# Shaping a minibinder against ferredoxin

This site on ferredoxin poses a problem of mixed chemistry. Its helices expose aromatic and aliphatic side chains that favor burial, right beside charged and polar groups that need water or a partner. A binder has to cover the first kind without stranding the second.

Target sequence: MTSTTTQQQLFQYLEDRFSCAQACTACARACALRASLAASDGTAEEELVRRKGILCAEVCDATCRVLSEQGPADEAGVRVRLEWCRTVCLECAHAFDGQPGAEDGAKACRECAQSCTDLLASLA

Starting binder, 64 residues: SFISDYFKPIKELKKLAKNDPDLARRLIRLARRIRFLLSRHGGGDSREFYREIEAILEFLESII

Predicted structure:
Amino acid sequence: MTSTTTQQQLFQYLEDRFSCAQACTACARACALRASLAASDGTAEEELVRRKGILCAEVCDATCRVLSEQGPADEAGVRVRLEWCRTVCLECAHAFDGQPGAEDGAKACRECAQSCTDLLASLA
Amino acid sequence: SFISDYFKPIKELKKLAKNDPDLARRLIRLARRIRFLLSRHGGGDSREFYREIEAILEFLESII
């Protein structure tokens, strides 16, 4: 049995969870794209962009898979994943700041970090 | 699996959406998002759920 309020709470959770999953996959694509464009003979800043972009893309892809595939019984694991993903996204956004062609990636990273924060609040 | 755990609640929300166009639009948005994610990350069993999500979308889009 569910009340209208309980159904609204479940609906909001599902919206937050899948919005976050979609933000994660969008961020992974943006980070991977920017990392692929980093010059191999570039500056220390370009090398940092490449390394952080690759890491963020991998973490965000894994996070998207967790959010899309794991059931509600795994809440503790989802919480740990979201906290890590948020951290990696913010570090990647900082590495992208001011770097040519990394503006879309930085924005995607910050949006993904915010969606992780919103979903974490929904789990509390 | 994950989709099966949430599929029954989504079906119940569909029933409420019949007389609530704003809820129907929210469910359409959610269902489209799930469809996209299933097409990207789904395994072999995901095709059954993909078809079920498609059916939910067809119904919801017909009533708004």
């Amino acid at each position: 049995m569910t009340s209208t309020t309980t159904q609204q709470q479940l609906f909001q959770y599902l919206e937050d969870r899948f919005s976050c999953a979609q933000a994660c996959t969008a961020c992974a694509r943006a980070c991977a794209l920017r990392a692929s464009l980093a010059a191999s003979d570039g500056t220390a800043e370009e090398e940092l962009v490449r390394r952080k972009g690759i890491l963020c893309a991998e973490v965000c892809d894994a996070t998207c898979r967790v959010l899309s595939e794991q059931g509600p019984a795994d809440e503790a694991g989802v919480r740990v994943r979201l906290e890590w993903c948020r951290t990696v996204c913010l570090e990647c956004a900082h590495a992208f700041d001011g770097q040519p062609g990394a503006e879309d990636g930085a924005k995607a990273c910050r949006e993904c970090a915010q969606s992780c924060t919103d979903l974490l609040a929904s789990l509390a | 699996s994950f989709i099966s755990d949430y599929f029954k609640p989504i079906k119940e929300l569909k029933k409420l959406a019949k007389n609530d166009p704003d809820l129907a639009r929210r469910l359409i948005r959610l269902a489209r998002r799930i469809r996209f994610l299933l097409s990207r990350h789904g395994g072999g069993d995901s095709r059954e759920f993909y078809r079920e999500i498609e059916a939910i979308l067809e119904f919801l889009e017909s009533i708004i």

All structures and binding effects described here are computed, and none is measured.

The binder's first helix lies against target L10, F11, Y13 and L14, with its N-terminal end at the target's Q70–P72 loop. Its second helix runs from target F11 past F18 to T25 and C64. Mutations are always in the binder, and each candidate is compared with the parent sequence, the best design up to that point.

## Candidate 1: F2L+R26I

Binder F2, in the N-terminal loop, contacts target R17, F18 and S68–G71, with a backbone hydrogen bond to E69. Binder R26, in helix 2, rests on target F11 and forms a salt bridge with E15.

Predicted affinity falls sharply, and no reliable binding pose emerges. Isoleucine cannot pair with a carboxylate, a plausible cost, but the two mutations cannot be separated.

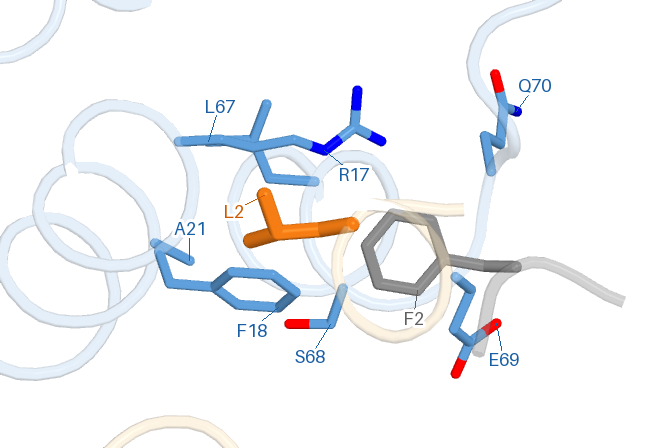
Overlay of F2L near target R17, F18 and E69, with the old side chain gray, the new one orange and target residues blue. Each close-up shows one of several predicted models, with close polar atoms joined by dashes; a bond that most other predictions lack is treated as absent in the text.

## Candidate 2: F2N+R40E

Binder F2 now becomes a small amide, while R40, which packs against and hydrogen-bonds to target T25 late in helix 2, reverses its charge.

The pair ranks far worse, leaving the complex uncertain. Glutamate may be repelled by nearby target D61, though asparagine could also contribute.

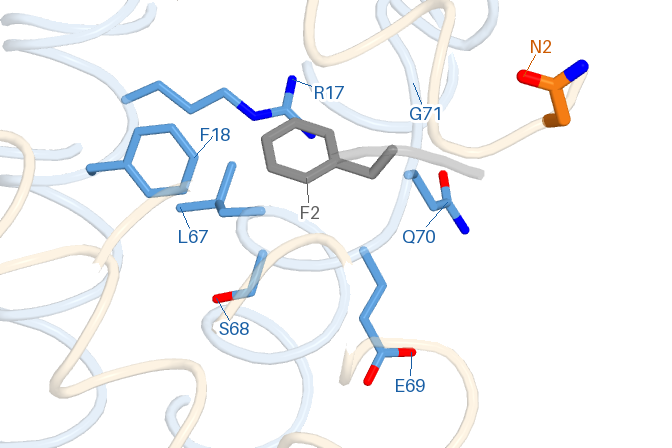
Overlay of F2N beside target R17, F18 and S68–G71.

## Candidate 3: F2P+H41F

Proline replaces binder F2 at the target loop. Phenylalanine replaces H41, which touches target C64 from the end of helix 2.

This combination is expected to help and becomes the parent sequence. Binder F41 covers target C64 and R65, perhaps because a larger, nonpolar ring suits the cysteine and the arginine's hydrocarbon stem. P2 makes no stable contact, so the old ring appears dispensable here. Neither mutation can take sole credit.

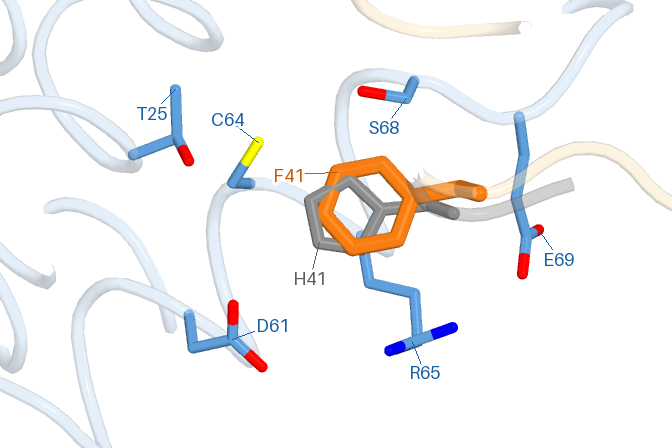
H41F with target D61, C64, R65 and S68.

## Candidate 4: R26N+R33M

Two arginines in binder helix 2 lose their charge: R26, the partner of target E15, and R33, which lies along target F18, S19 and Q22 and hydrogen-bonds to Q22.

Predicted affinity falls steeply, with no dependable pose. Neither replacement can form a salt bridge, and methionine donates no side-chain hydrogen bond, so lost polar pairing is a likely cause.

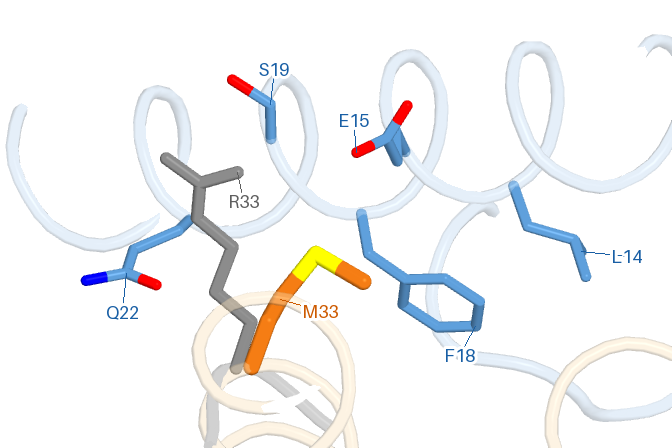
Overlay of R33M near target F18, S19 and Q22.

## Candidate 5: E12Q+R26K+D45E

Binder E12, in helix 1, touches target Q7, and R26 contacts target F11 and E15. Binder D45, in helix 3, has no lasting target contact.

The candidate ranks worse. Binder Q12 only grazes target L10, and E45 remains unengaged. K26 keeps target F11 but loses the salt bridge, suggesting that positive charge alone may not substitute for arginine's reach and shape.

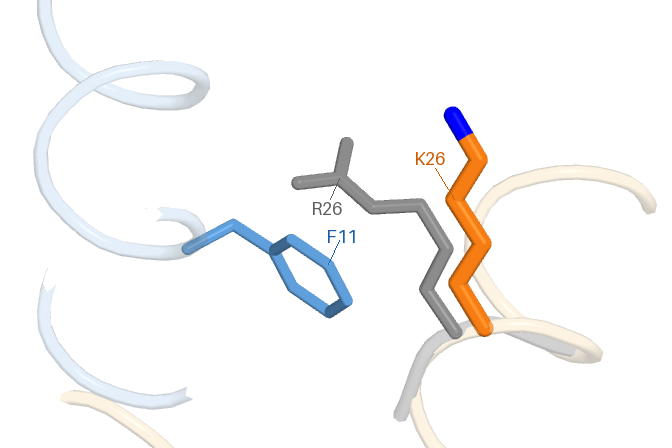
Overlay of R26K beside target F11.

## Candidate 6: F7H+R26N+L30Y

Binder F7, in helix 1, leans on target F18, while R26 pairs with target E15. Binder L30 sits mid-interface against target F11, L14, E15 and F18.

These mutations are expected to hurt, and the binder adopts a different pose. Binder Y30 meets target R81 and W84, N26 skims R81, and H7 has no consistent partner. The move suggests that the altered face no longer suits the original site.

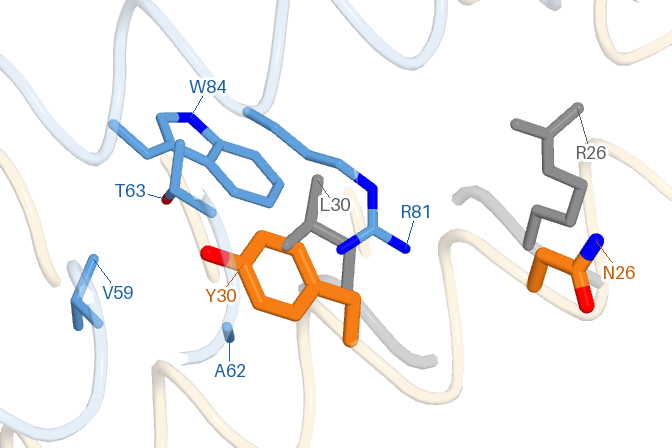
Overlay of L30Y and R26N with target T63, R81 and W84.

## Candidate 7: L30Y

This time binder L30 changes alone, within the patch formed by target F11, L14, E15 and F18.

It ranks far worse, and the binder cannot be placed with confidence. The space probably fits a compact aliphatic group better than a long, rigid ring tipped with a hydroxyl.

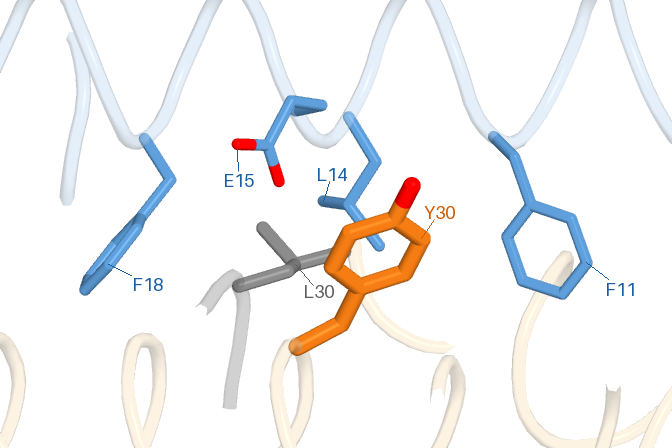
L30Y among target F11, L14, E15 and F18.

## Candidate 8: R33H+R40Y

Rings replace two binder arginines. R33 lies across target F18, S19 and Q22, while R40 now has both a hydrogen bond to target T25 and a salt bridge to D61.

A large fall in predicted affinity follows, without a trustworthy pose. Rings may lack the flexibility to reach these polar partners, though either mutation could be responsible.

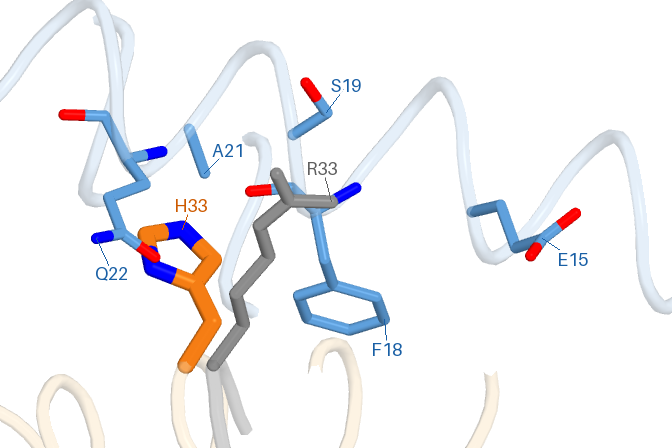
Overlay of R33H near target F18, S19 and Q22.

## Candidate 9: R33K

Binder R33, which covers target F18 and S19 and hydrogen-bonds to Q22, is exchanged for the other long, basic residue.

Predicted affinity rises, and the mutation is carried forward. K33 keeps the same packing but moves its hydrogen bond to target S19. A slim, flexible chain seems well suited to crossing a ring and ending at a polar group. Farther away, binder I3 gains contact with target F18 and S68, and binder S1 bonds to the backbone of target G71, which may also matter.

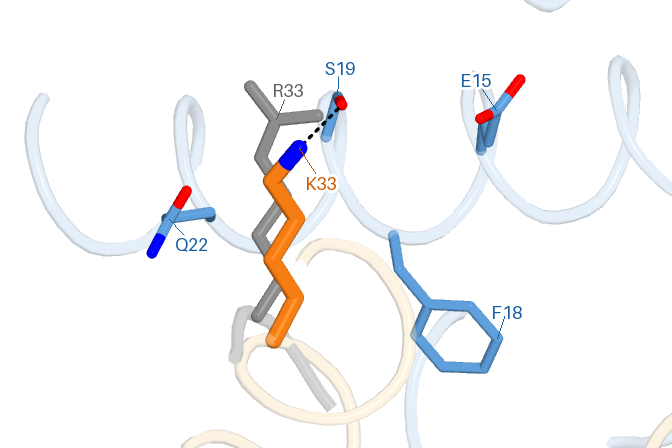
R33K with target E15, F18, S19 and Q22.

## Candidate 10: I3Y+R26K

Binder I3, at the start of helix 1, nestles against target F18 and S68–Q70 and shares a backbone hydrogen bond with E69. Binder R26 still bridges to target E15.

The two are expected to hurt considerably. Y3 merely brushes target G71, binder S1 loses its backbone bond, and K26 again touches target F11 without a salt bridge. Binder K33 pairs with target E15 instead, apparently too little to compensate.

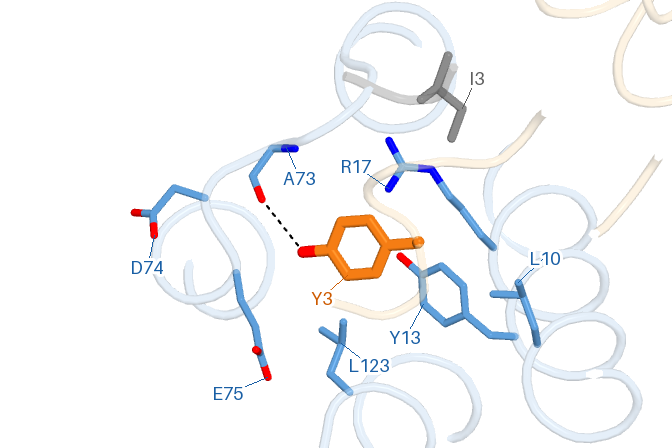
Overlay of I3Y with target L10, Y13, R17 and A73.

## Candidate 11: I3S

Binder I3 alone becomes serine, putting a small polar group where it contacts target F18 and S68–Q70.

This ranks worse. S3 makes only slight contact with target P72, and the backbone bonds to target E69 and G71 disappear. Isoleucine's nonpolar bulk probably holds the binder's N-terminus where those bonds can form.

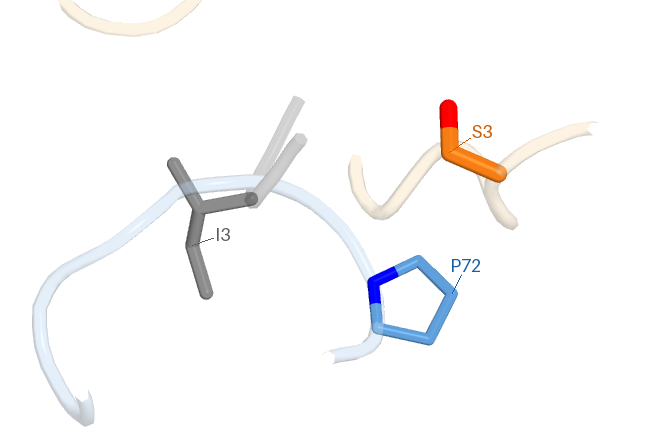
Overlay of I3S beside target P72.

## Candidate 12: I3W+Y6K+L30K

Three binder positions change: I3 beside target F18, Y6 against target Y13, L14, G71 and P72, and L30 against target F11, L14 and F18.

Predicted affinity falls a long way, and no convincing complex forms. Two lysines on largely nonpolar surfaces would be costly to bury, and tryptophan may crowd the loop. Their individual shares are unknown.

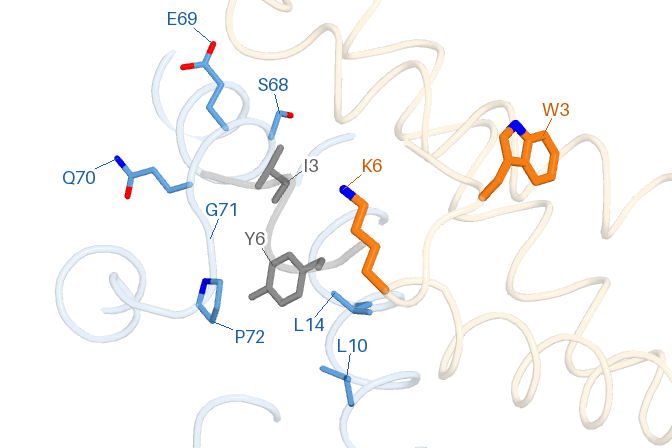
Overlay of I3W and Y6K near target L14 and S68–P72.

## Candidate 13: I3D+R26N

Aspartate takes the place of binder I3, next to target F18 and E69. Asparagine replaces binder R26, the salt-bridge partner of target E15.

The result ranks much worse, with its pose unresolved. A carboxylate is a poor chemical match for a phenyl ring and a glutamate, and removing the salt bridge may add to the damage.

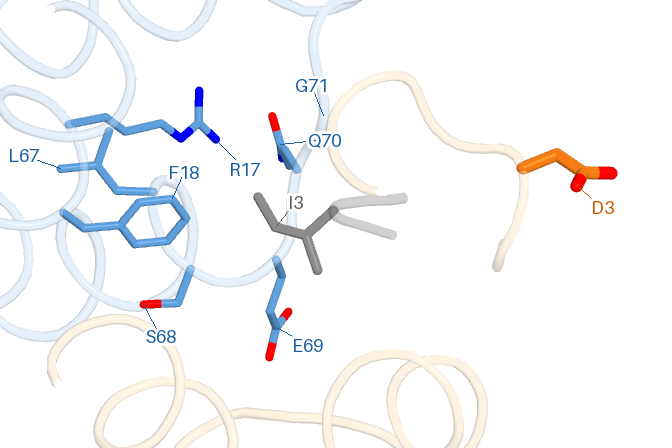
Overlay of I3D near target F18, S68 and E69.

## Candidate 14: D5E+Y6W+E12Y

All three mutations lie in binder helix 1. D5 touches target P72, Y6 rests between target Y13, L14, G71 and P72, and E12 only just reaches target Q7.

The set ranks better and becomes the parent sequence. W6 keeps the old contacts, adds target R17 and hydrogen-bonds to the backbone of Q70. Binder Y12 packs against target Q7, while E5 stays on target P72. Binder S1 and P2 also gain hydrogen bonds to the target loop. The broad indole and its NH offer a plausible explanation, but no mutation is tested alone.

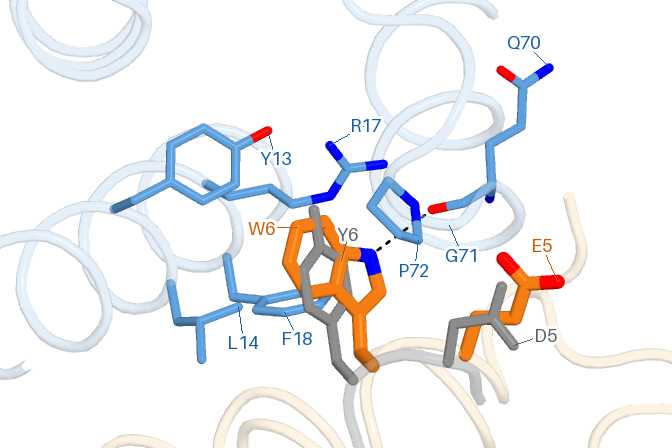
Y6W and D5E with target Y13, L14, R17 and Q70–P72.

## Candidate 15: W6Y+K33Y

Binder W6, spanning target Y13, L14, R17 and the loop, reverts to tyrosine. Binder K33, hydrogen-bonded to target S19 beside F18, also becomes tyrosine.

Together they are expected to hurt badly, and the pose becomes unreliable. Earlier parent sequences accommodate Y6, so suspicion falls mainly on a bulky ring at position 33.

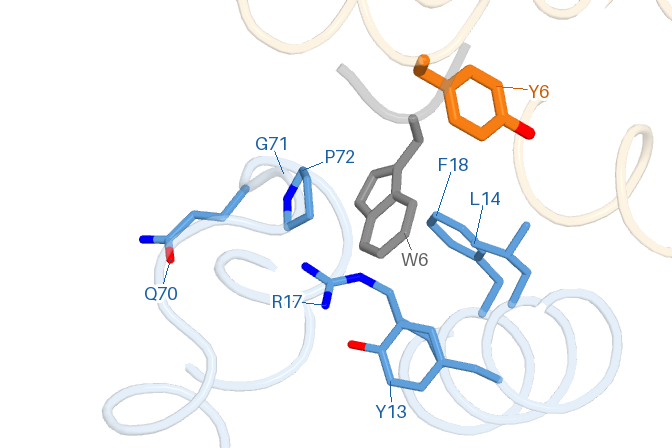
Overlay of W6Y near target Y13, L14, R17 and Q70.

## Candidate 16: R26Y

Binder R26, which lies against target F11 and forms the salt bridge to E15, is replaced on its own.

Predicted affinity falls markedly, and no well-defined pose remains. Tyrosine could in principle stack on target F11 but offers E15 no counter-charge. Arginine probably suits this position because it serves both neighbors.

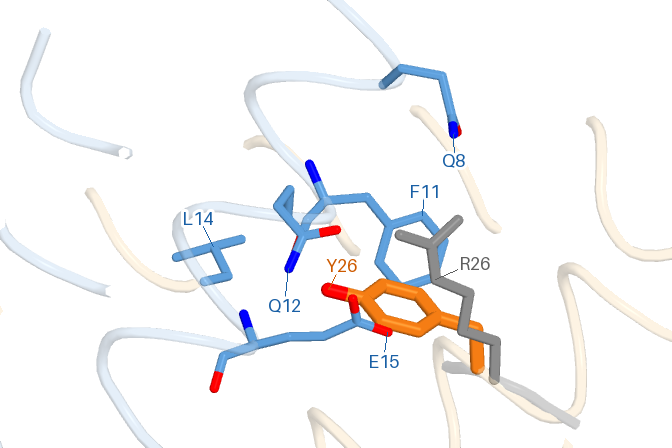
Overlay of R26Y beside target F11 and E15.

## The resulting design

Candidate 14 is the best overall, carrying F2P, D5E, Y6W, E12Y, R33K and H41F. It ranks far better than the starting binder, and its interface is predicted with confidence.

Final binder: SPISEWFKPIKYLKKLAKNDPDLARRLIRLARKIRFLLSRFGGGDSREFYREIEAILEFLESII

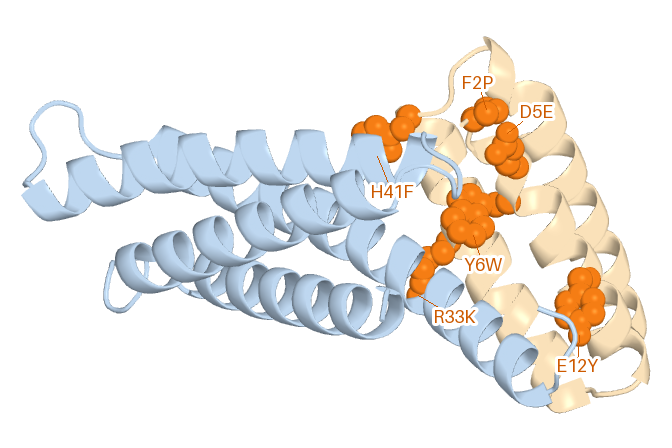
The whole final complex, with the target pale blue, the binder pale orange and side chains that differ from the start as orange spheres.

## What this target asks of a binder

The predictions favor a nonpolar core over target F11, L14 and F18, centered on a compact leucine at binder position 30. Binder L13, L23, L27, I34 and L37 extend that surface, though they are never varied. Binder I3 appears to secure the N-terminus, which hydrogen-bonds to the target backbone around E69–A73.

Along the polar edge, the models favor long, basic side chains: binder R26 for target F11 and E15, K33 for target F18 and S19, and, less certainly, R40 for target T25. Aromatics appear welcome toward the margins, at binder W6, Y12 and F41, although each arrives with other mutations.

The clearest things to avoid, as predicted from single mutations, are tyrosine at binder position 26 or 30 and serine at position 3. Combined mutations also argue against lysine at 26, rings at 33, bulky rings at 3 and charges in the nonpolar core.